Student: The target is a phage late-transcription coactivator, with this sequence: MNSKEFSLIIEDIVKRHKDMSYVDAIVKYCEENTIEVETTARLITKQLKEKIQHQSAQLNLLKGGKPGVLP

The starting nanobody is: QVKLEESGGGLVQAGGSLRLSCAASERTYGLLINAWFRQAPGAEREFVAVISRLFLDTYYADSVKGRFTISRDNAKVTVYLQMNNLKREDTAVYFCAVGRSYRPSVRPEGYDYWGQGTQVTVSS

Folding the sequences together gives this model.
């Protein structure tokens, strides 16, 4: 599996599950396929990483910018 | 329910090294942050180090940068803290912690499961 195929799989999971974050989709994929989360790091494209970081920032802002959370 | 067991603590002379281990009772996919905290007598728990499983990012308290290294062995479901050039101020009970958040945190409230702690004592 390459990073483009992985991104399409994660996008499909997010589309099919209302309110699921990209991180939750990655965890779901890993759990369903018995894959260590760390091994997906090499499959995460720059574009997917940017989407994850953007969602993380939005979620933190909606929760009042909790102190102590690192980038 | 995940149980965490720390080991590797003990008495060491200043300048020495120890490696702490934190074994998890089971593999989990949703526990994405693994951290070490420490607590000296009469003090609050203090952040030491954290590793994110997703991007493999590490963060350290300023007081331990360059001396401590956090790492994870996925096959053993174990997190390590390598502590080098130990100082008297490193004396504390060290706790491992894991959390569901994919973002690392320096606050104890960011973590869902905690070990019972292992004592590290640095003598002069």

Tutor: All structures and binding changes here are computed predictions, not laboratory measurements.

Student: Numbering each chain sequentially, what do the binder swaps p.Leu32Phe in CDR1 and p.Ser105His in CDR3 do?

Tutor: The variant is predicted to bind worse than the starting design. Phe32 keeps leucine's contacts with target Val27 and Val37 and adds Val23, while His105 rests against target Gly68 and Val69, which serine only grazes. Extra contact need not mean a better fit.

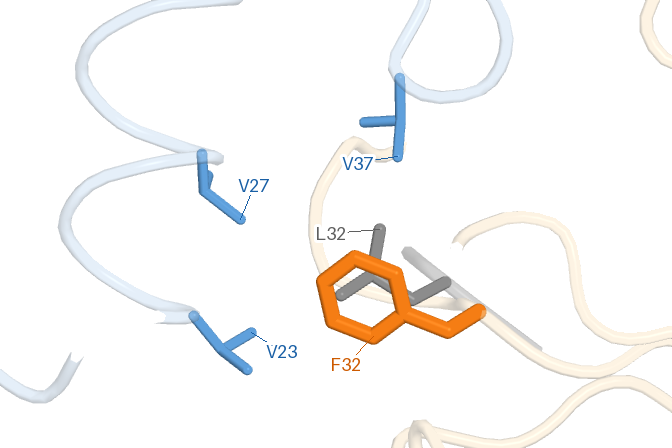
The p.Leu32Phe swap, old side chain gray and new orange, with target Val23, Val27 and Val37 in blue. These views use one predicted model apiece and draw its polar contacts as dashes; the text counts only contacts that most of the models share.

Student: What about p.Leu32Val with p.Pro104Val in CDR3?

Tutor: Predicted binding is worse. Originally, Leu32 touches target Val27 and Val37, and Pro104 lies against target Leu70, sharing a backbone hydrogen bond. The variant cannot be placed reliably, so its contacts are unknown.

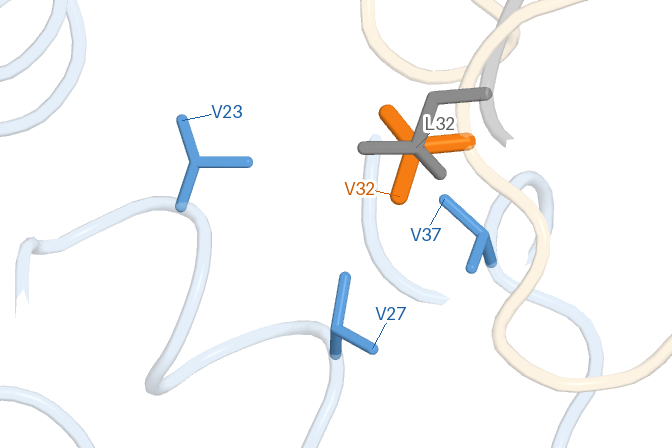
The p.Leu32Val swap with target Val23, Val27 and Val37.

Student: And p.Pro104Lys alone?

Tutor: It is predicted to bind better and becomes the incumbent, the design that subsequent swaps build on. Lys104 gives up proline's hold on target Leu70 without finding a steady partner. The binder shifts, its Tyr29 moving from target Cys30 and Glu31 to Thr34, Ile35 and Glu36. The gain may reflect this repositioning.

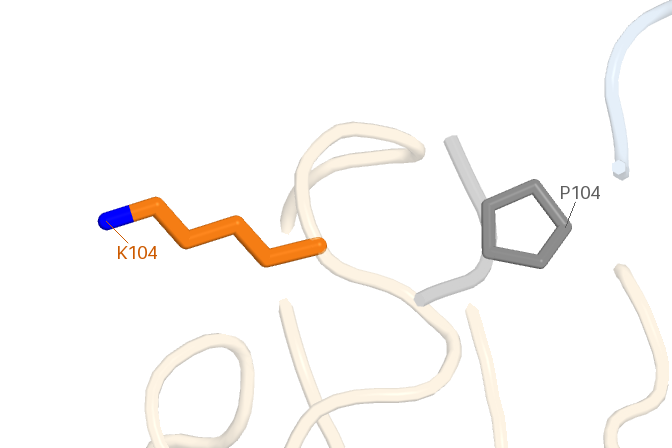
The p.Pro104Lys swap, with the old binder laid onto the new pose.

Student: How do p.Asn34Asp in CDR1 and p.Arg53Val in CDR2 fare?

Tutor: They are predicted to bind worse than the incumbent. Binder position 34 has no steady contact either way. Val53 touches target Val37 and Glu38 but cannot replace arginine's salt bridge to Glu38, a plausible cost on this acidic stretch, though the swaps are not separated.

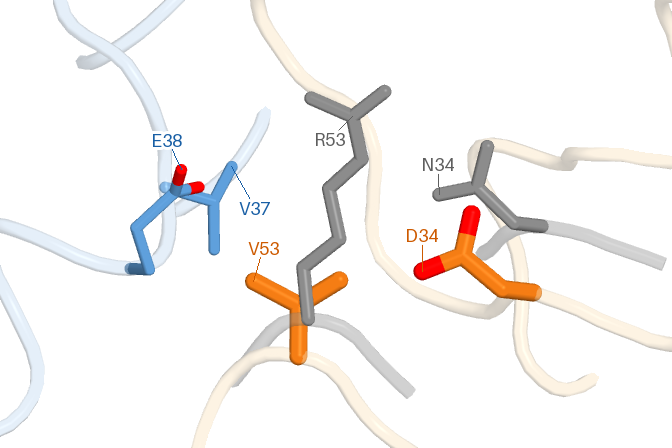
The p.Arg53Val and p.Asn34Asp swaps with target Val37 and Glu38.

Student: What happens with p.Leu54Gly in CDR2 and p.Arg100Asn in CDR3?

Tutor: This variant is predicted to bind far worse, and its placement is uncertain. In the incumbent, Leu54 nestles against target Val37, Ala41 and Ile44, and Arg100 forms a salt bridge with target Glu31. Glycine removes the hydrophobic side chain and asparagine the charge, and either loss could matter.

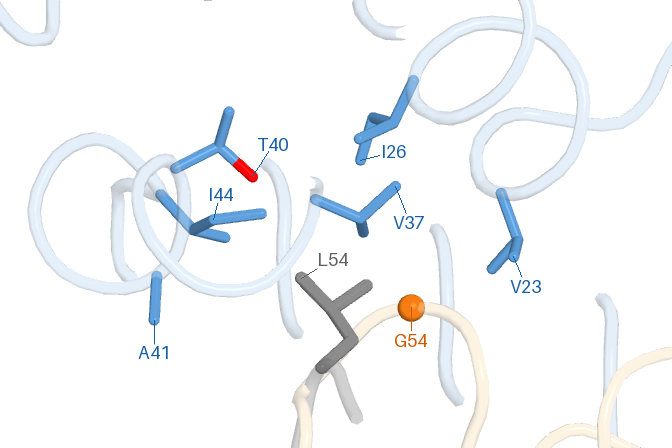
The p.Leu54Gly swap with target Val23, Ile26, Val37, Thr40, Ala41 and Ile44.

Student: And p.Tyr59Arg in CDR2 with p.Tyr102Thr in CDR3?

Tutor: The prediction is worse binding. Arg59 loses tyrosine's contact with target Leu70, while the smaller Thr102 keeps target Val23 but loses Val69 and Leu70. The binder also shifts. A looser hold on the target's C-terminal tail may be responsible.

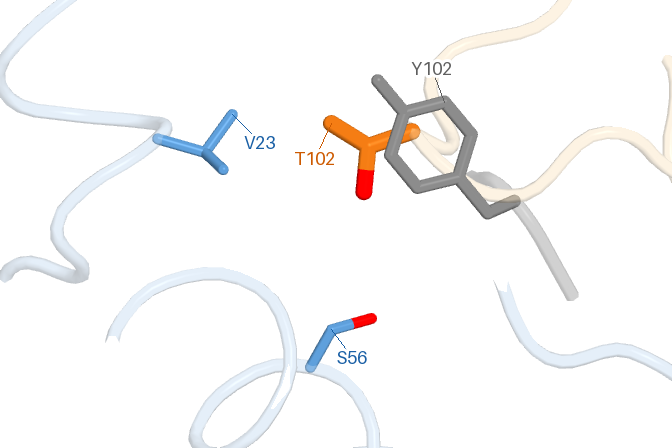
The p.Tyr102Thr swap with target Val23 and Ser56, the old binder laid onto the new pose.

Student: What does p.Ser52Tyr do in CDR2?

Tutor: It is predicted to bind worse. Tyrosine presses against target Leu70, which serine only brushes, but binder Val50 loses that same partner, and binder Gly30 loses its backbone hydrogen bond to target Ile35. The ring may gain its contact at the expense of others.

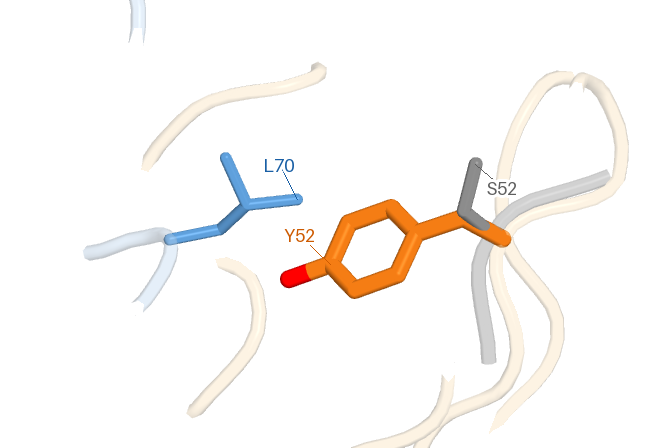
The p.Ser52Tyr swap with target Leu70.

Student: How about p.Gly30Ala in CDR1?

Tutor: Binding is predicted to be worse. Alanine touches target Glu31, and glycine's backbone hydrogen bond to target Ile35 disappears. A methyl group can restrict a loop's shape, but these contacts alone do not establish the cause.

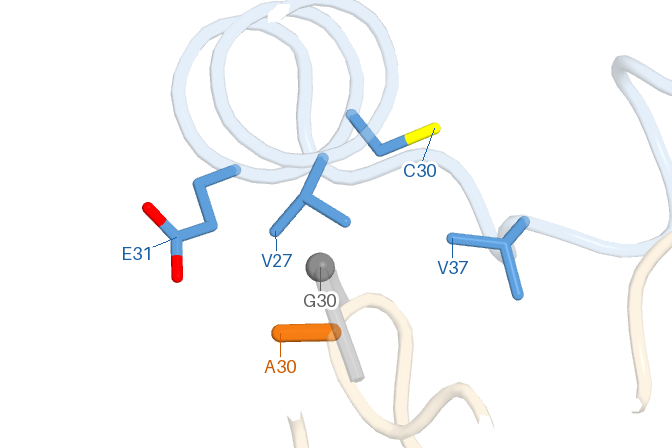
The p.Gly30Ala swap with target Val27, Cys30, Glu31 and Val37.

Student: And next door, p.Tyr29Lys?

Tutor: Predicted binding is about the same, so the incumbent stays. Tyrosine lies along target Thr34, Ile35 and Glu36, whereas lysine merely skims target Glu31. As the binder shifts, other gains may offset the losses: its Leu32 reaches target Val37, its Leu54 meets target Ile26, and its Arg53 pairs with target Glu36.

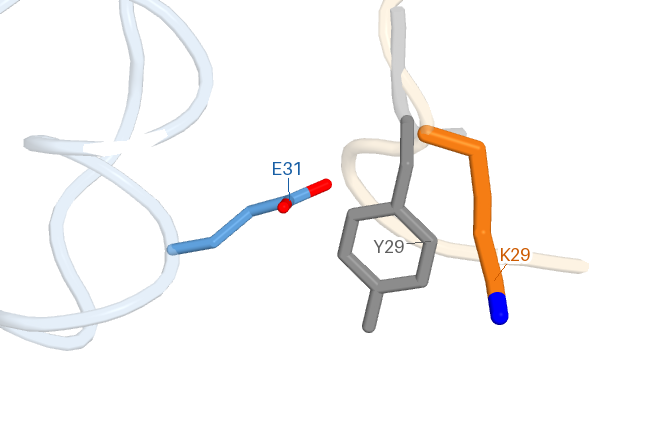
The p.Tyr29Lys swap with target Glu31, the old binder laid onto the new pose.

Student: What comes of p.Arg27Glu in CDR1 with p.Asp57Phe in CDR2?

Tutor: The variant is predicted to bind far worse, with no dependable placement. In the incumbent, Arg27 forms a salt bridge with target Glu36, and Asp57 touches target Leu70. Reversing arginine's charge could turn attraction into repulsion, although the phenylalanine may also contribute.

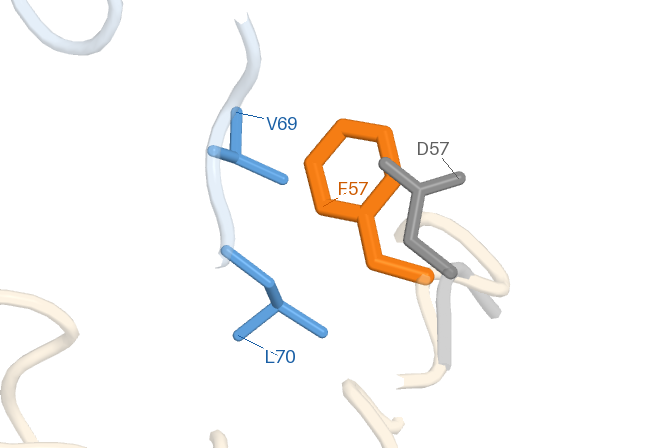
The p.Asp57Phe swap with target Val69 and Leu70, the variant laid onto the earlier design's pose.

Student: What about p.Tyr102Asp and p.Val106Arg, both in CDR3?

Tutor: This pair is predicted to bind better, and both swaps are carried forward. Asp102 gives up tyrosine's contacts with target Val23, Val69 and Leu70 and sits near the like-charged target Asp24. Arg106 grazes target Asn60, Lys63 and Leu70, where valine has no steady partner. Those contacts hardly explain the gain. The accompanying shift may help, bringing binder Asn74 against target Glu38 and letting binder Arg103 hydrogen-bond to target Asp19's backbone.

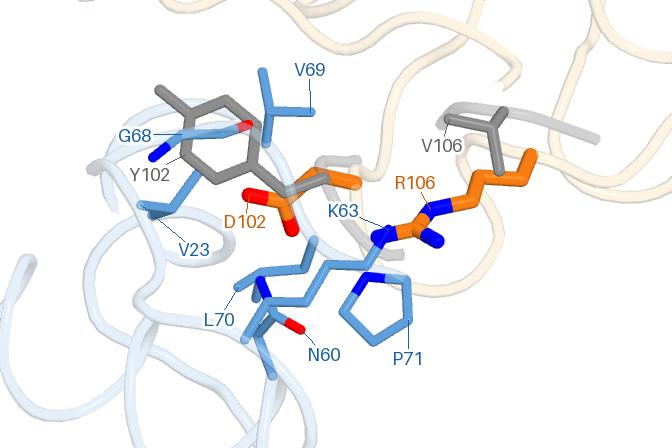
The p.Tyr102Asp and p.Val106Arg swaps with target residues including Val23, Asn60, Lys63 and Leu70.

Student: And p.Leu32Phe with p.Phe55Val in CDR2?

Tutor: Far worse binding is predicted, and no reliable arrangement emerges. The incumbent's Leu32 touches target Val23 and Val27, while its Phe55 lies against target Ile44, Lys49 and Ile52. Valine may be too small to cover that patch, but Phe32 also appears in an earlier losing variant, so either could be at fault.

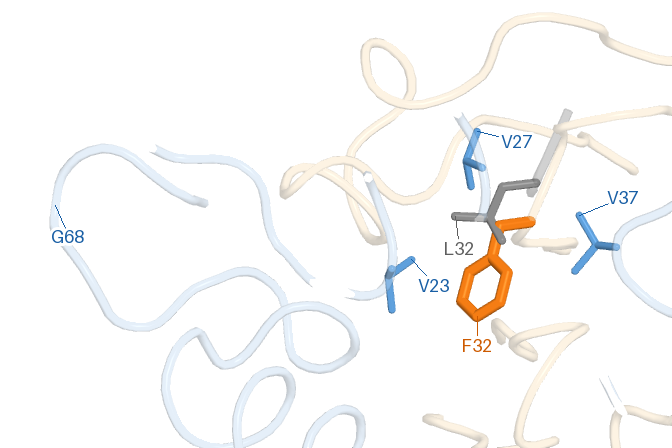
The p.Leu32Phe swap with target Val23, Val27, Val37 and Gly68.

Student: How does p.Leu31Arg in CDR1 do with p.Arg100Tyr?

Tutor: The combination is predicted to bind worse. Leu31 only brushes target Val37, whereas Arg31 takes over Arg100's salt bridge to target Glu31. Tyr100 hydrogen-bonds to that glutamate and touches target Val27, and the binder shifts. These reasonable-looking contacts leave the decline unexplained.

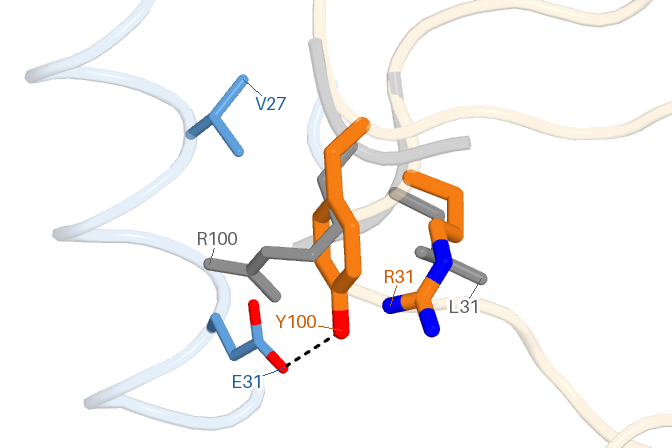
The p.Arg100Tyr and p.Leu31Arg swaps with target Val27 and Glu31.

Student: What of p.Val50Phe in CDR2 with p.Arg103Phe in CDR3?

Tutor: That variant is predicted to bind worse. Binder position 50 has no steady contact before or after. Arg103's hydrogen bond to target Asp19 and salt bridge with target Asp24 give way to a ring resting on target Asn60 and Val69, in a shifted pose. Neither swap can be singled out.

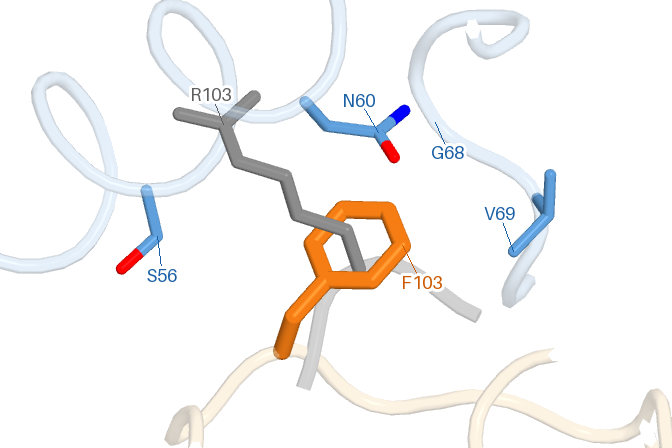
The p.Arg103Phe swap with target Ser56, Asn60, Gly68 and Val69, the old binder laid onto the new pose.

Student: Suppose p.Val50Phe comes with p.Asp57Phe instead?

Tutor: Then predicted binding is far worse. The binder shifts and Phe50 just reaches target Asn60, while neither side chain at binder position 57 has a steady partner. The contacts offer little explanation, though two added rings might crowd CDR2.

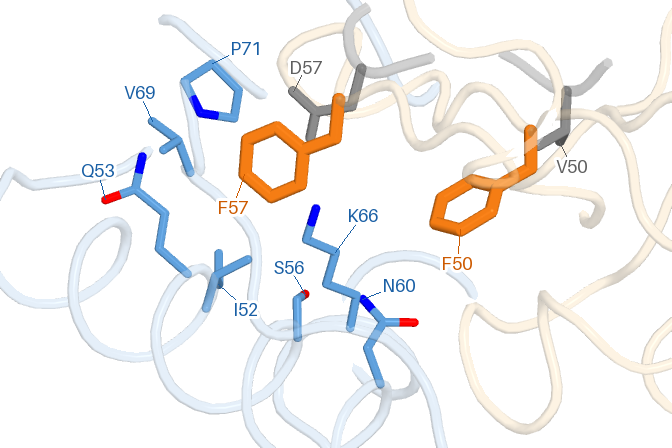
The p.Asp57Phe and p.Val50Phe swaps with target residues including Ile52, Gln53, Ser56 and Asn60.

Student: And p.Asn34Asp with p.Arg103Leu?

Tutor: This variant is predicted to bind better and becomes the incumbent. Asp34, like asparagine, makes no steady contact. Leu103 surrenders arginine's bonds to target Asp19 and Asp24 and only skims target Leu59, Lys63 and Pro71, so those bonds seem dispensable. The benefit may come from a shift that brings binder Leu54 onto target Ile26 and binder Tyr59 onto target Leu70, but neither swap earns the credit alone.

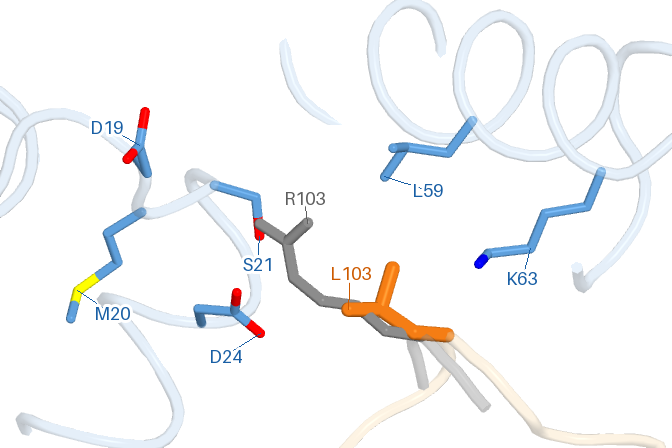
The p.Arg103Leu swap with target residues including Asp19, Asp24, Leu59 and Lys63.

Student: What does p.Gly30Tyr do?

Tutor: It is predicted to bind better, and the swap is kept. Tyrosine loses glycine's backbone hydrogen bond to target Ile35 and only grazes target Val27, so direct contacts do not explain the gain. It also suggests that neither added bulk nor losing that bond fully accounts for alanine's result.

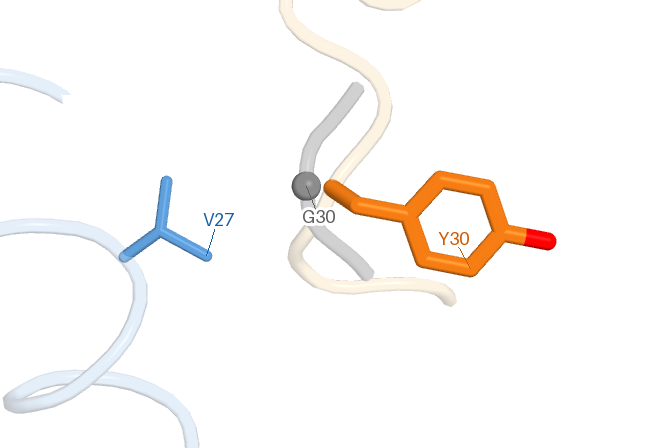
The p.Gly30Tyr swap with target Val27, the old binder laid onto the new pose.

Student: How about p.Tyr29Met with p.Leu32Val?

Tutor: Together they are predicted to bind far worse. The incumbent's Tyr29 touches target Cys30, Glu31 and Ile35; Met29 lies along target Thr34, Ile35 and Glu36, with a backbone hydrogen bond to Val37. The shorter Val32 trades target Val27 and Val37 for Val23. The shifted binder also loses packing between its Arg27, Phe47 and Phe55 and target Glu36, Leu70 and Gln53, respectively, so the cost may be widely spread.

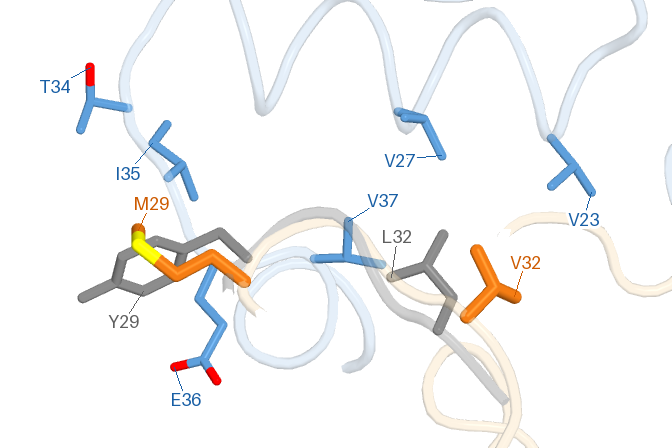
The p.Tyr29Met and p.Leu32Val swaps with target Val23, Val27 and Thr34 through Val37, the old binder laid onto the new pose.

Student: And p.Tyr30Leu?

Tutor: The prediction is far worse binding. Leucine sits against target Val27 and Glu31, making more contact than tyrosine, but the pose shifts: binder Tyr29 leaves target Cys30 and Glu31, and binder Phe47 leaves target Leu70. Both losing swaps here, alanine and leucine, touch target Glu31, hinting that this placement suits CDR1 poorly.

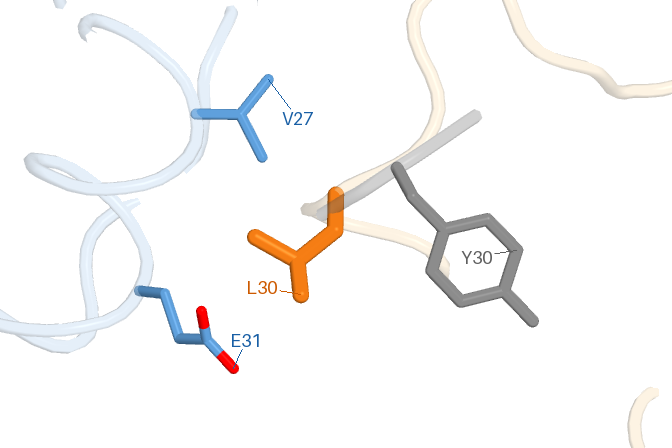
The p.Tyr30Leu swap with target Val27 and Glu31.

Student: Where does that leave the design?

Tutor: The best overall carries p.Gly30Tyr, p.Asn34Asp, p.Tyr102Asp, p.Arg103Leu, p.Pro104Lys and p.Val106Arg, and is predicted to bind far better than the start. Its sequence is: QVKLEESGGGLVQAGGSLRLSCAASERTYYLLIDAWFRQAPGAEREFVAVISRLFLDTYYADSVKGRFTISRDNAKVTVYLQMNNLKREDTAVYFCAVGRSDLKSRRPEGYDYWGQGTQVTVSS

Its interface is modelled with confidence, and several CDR3 contacts differ from those seen when the swaps first appear. Binder Asp102 touches target Val23 and hydrogen-bonds to Ser56, while binder Leu103 rests on target Ser56, Asn60 and Val69. Binder Lys104 and Arg106 form backbone hydrogen bonds with target Leu70 and Gly68, respectively.

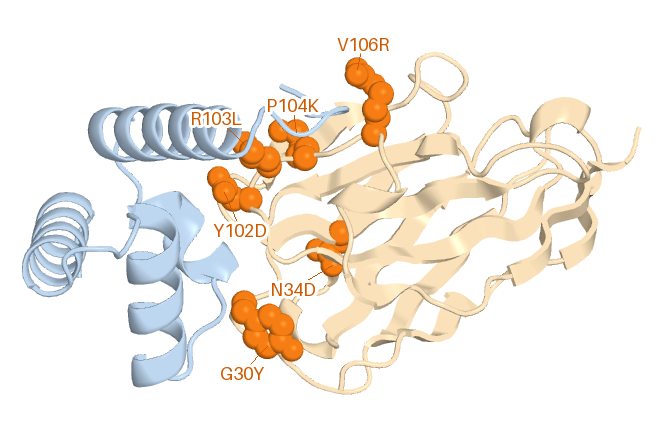
The whole final complex, target pale blue and binder pale orange, with side chains that differ from the start as orange spheres.

Student: So what does this target want from a binder?

Tutor: The predictions favor a hydrophobic center: binder Leu32 against target Val27 and Val37, binder Leu54 against target Val23, Ile26 and Val37, and binder Phe55 against target Ile44, Lys49, Ile52 and Gln53. Beside it, they favor positive charge, with binder Arg27 and framework Arg72 pairing with target Glu36 and Glu38. The target's tail is held by CDR3 backbone hydrogen bonds and by the binder's aromatic Phe47 and Tyr59. At binder position 30, tyrosine is preferred over glycine, alanine or leucine.

They argue against resizing binder Leu32, shrinking its Leu54 or Phe55, removing its positive charge at 27, 53 or 100, or adding rings at 50, 52 or 57, although most of that evidence comes from paired swaps. Above all, they favor judging a swap by how the whole binder settles, since more contact at one position often accompanies worse predicted binding.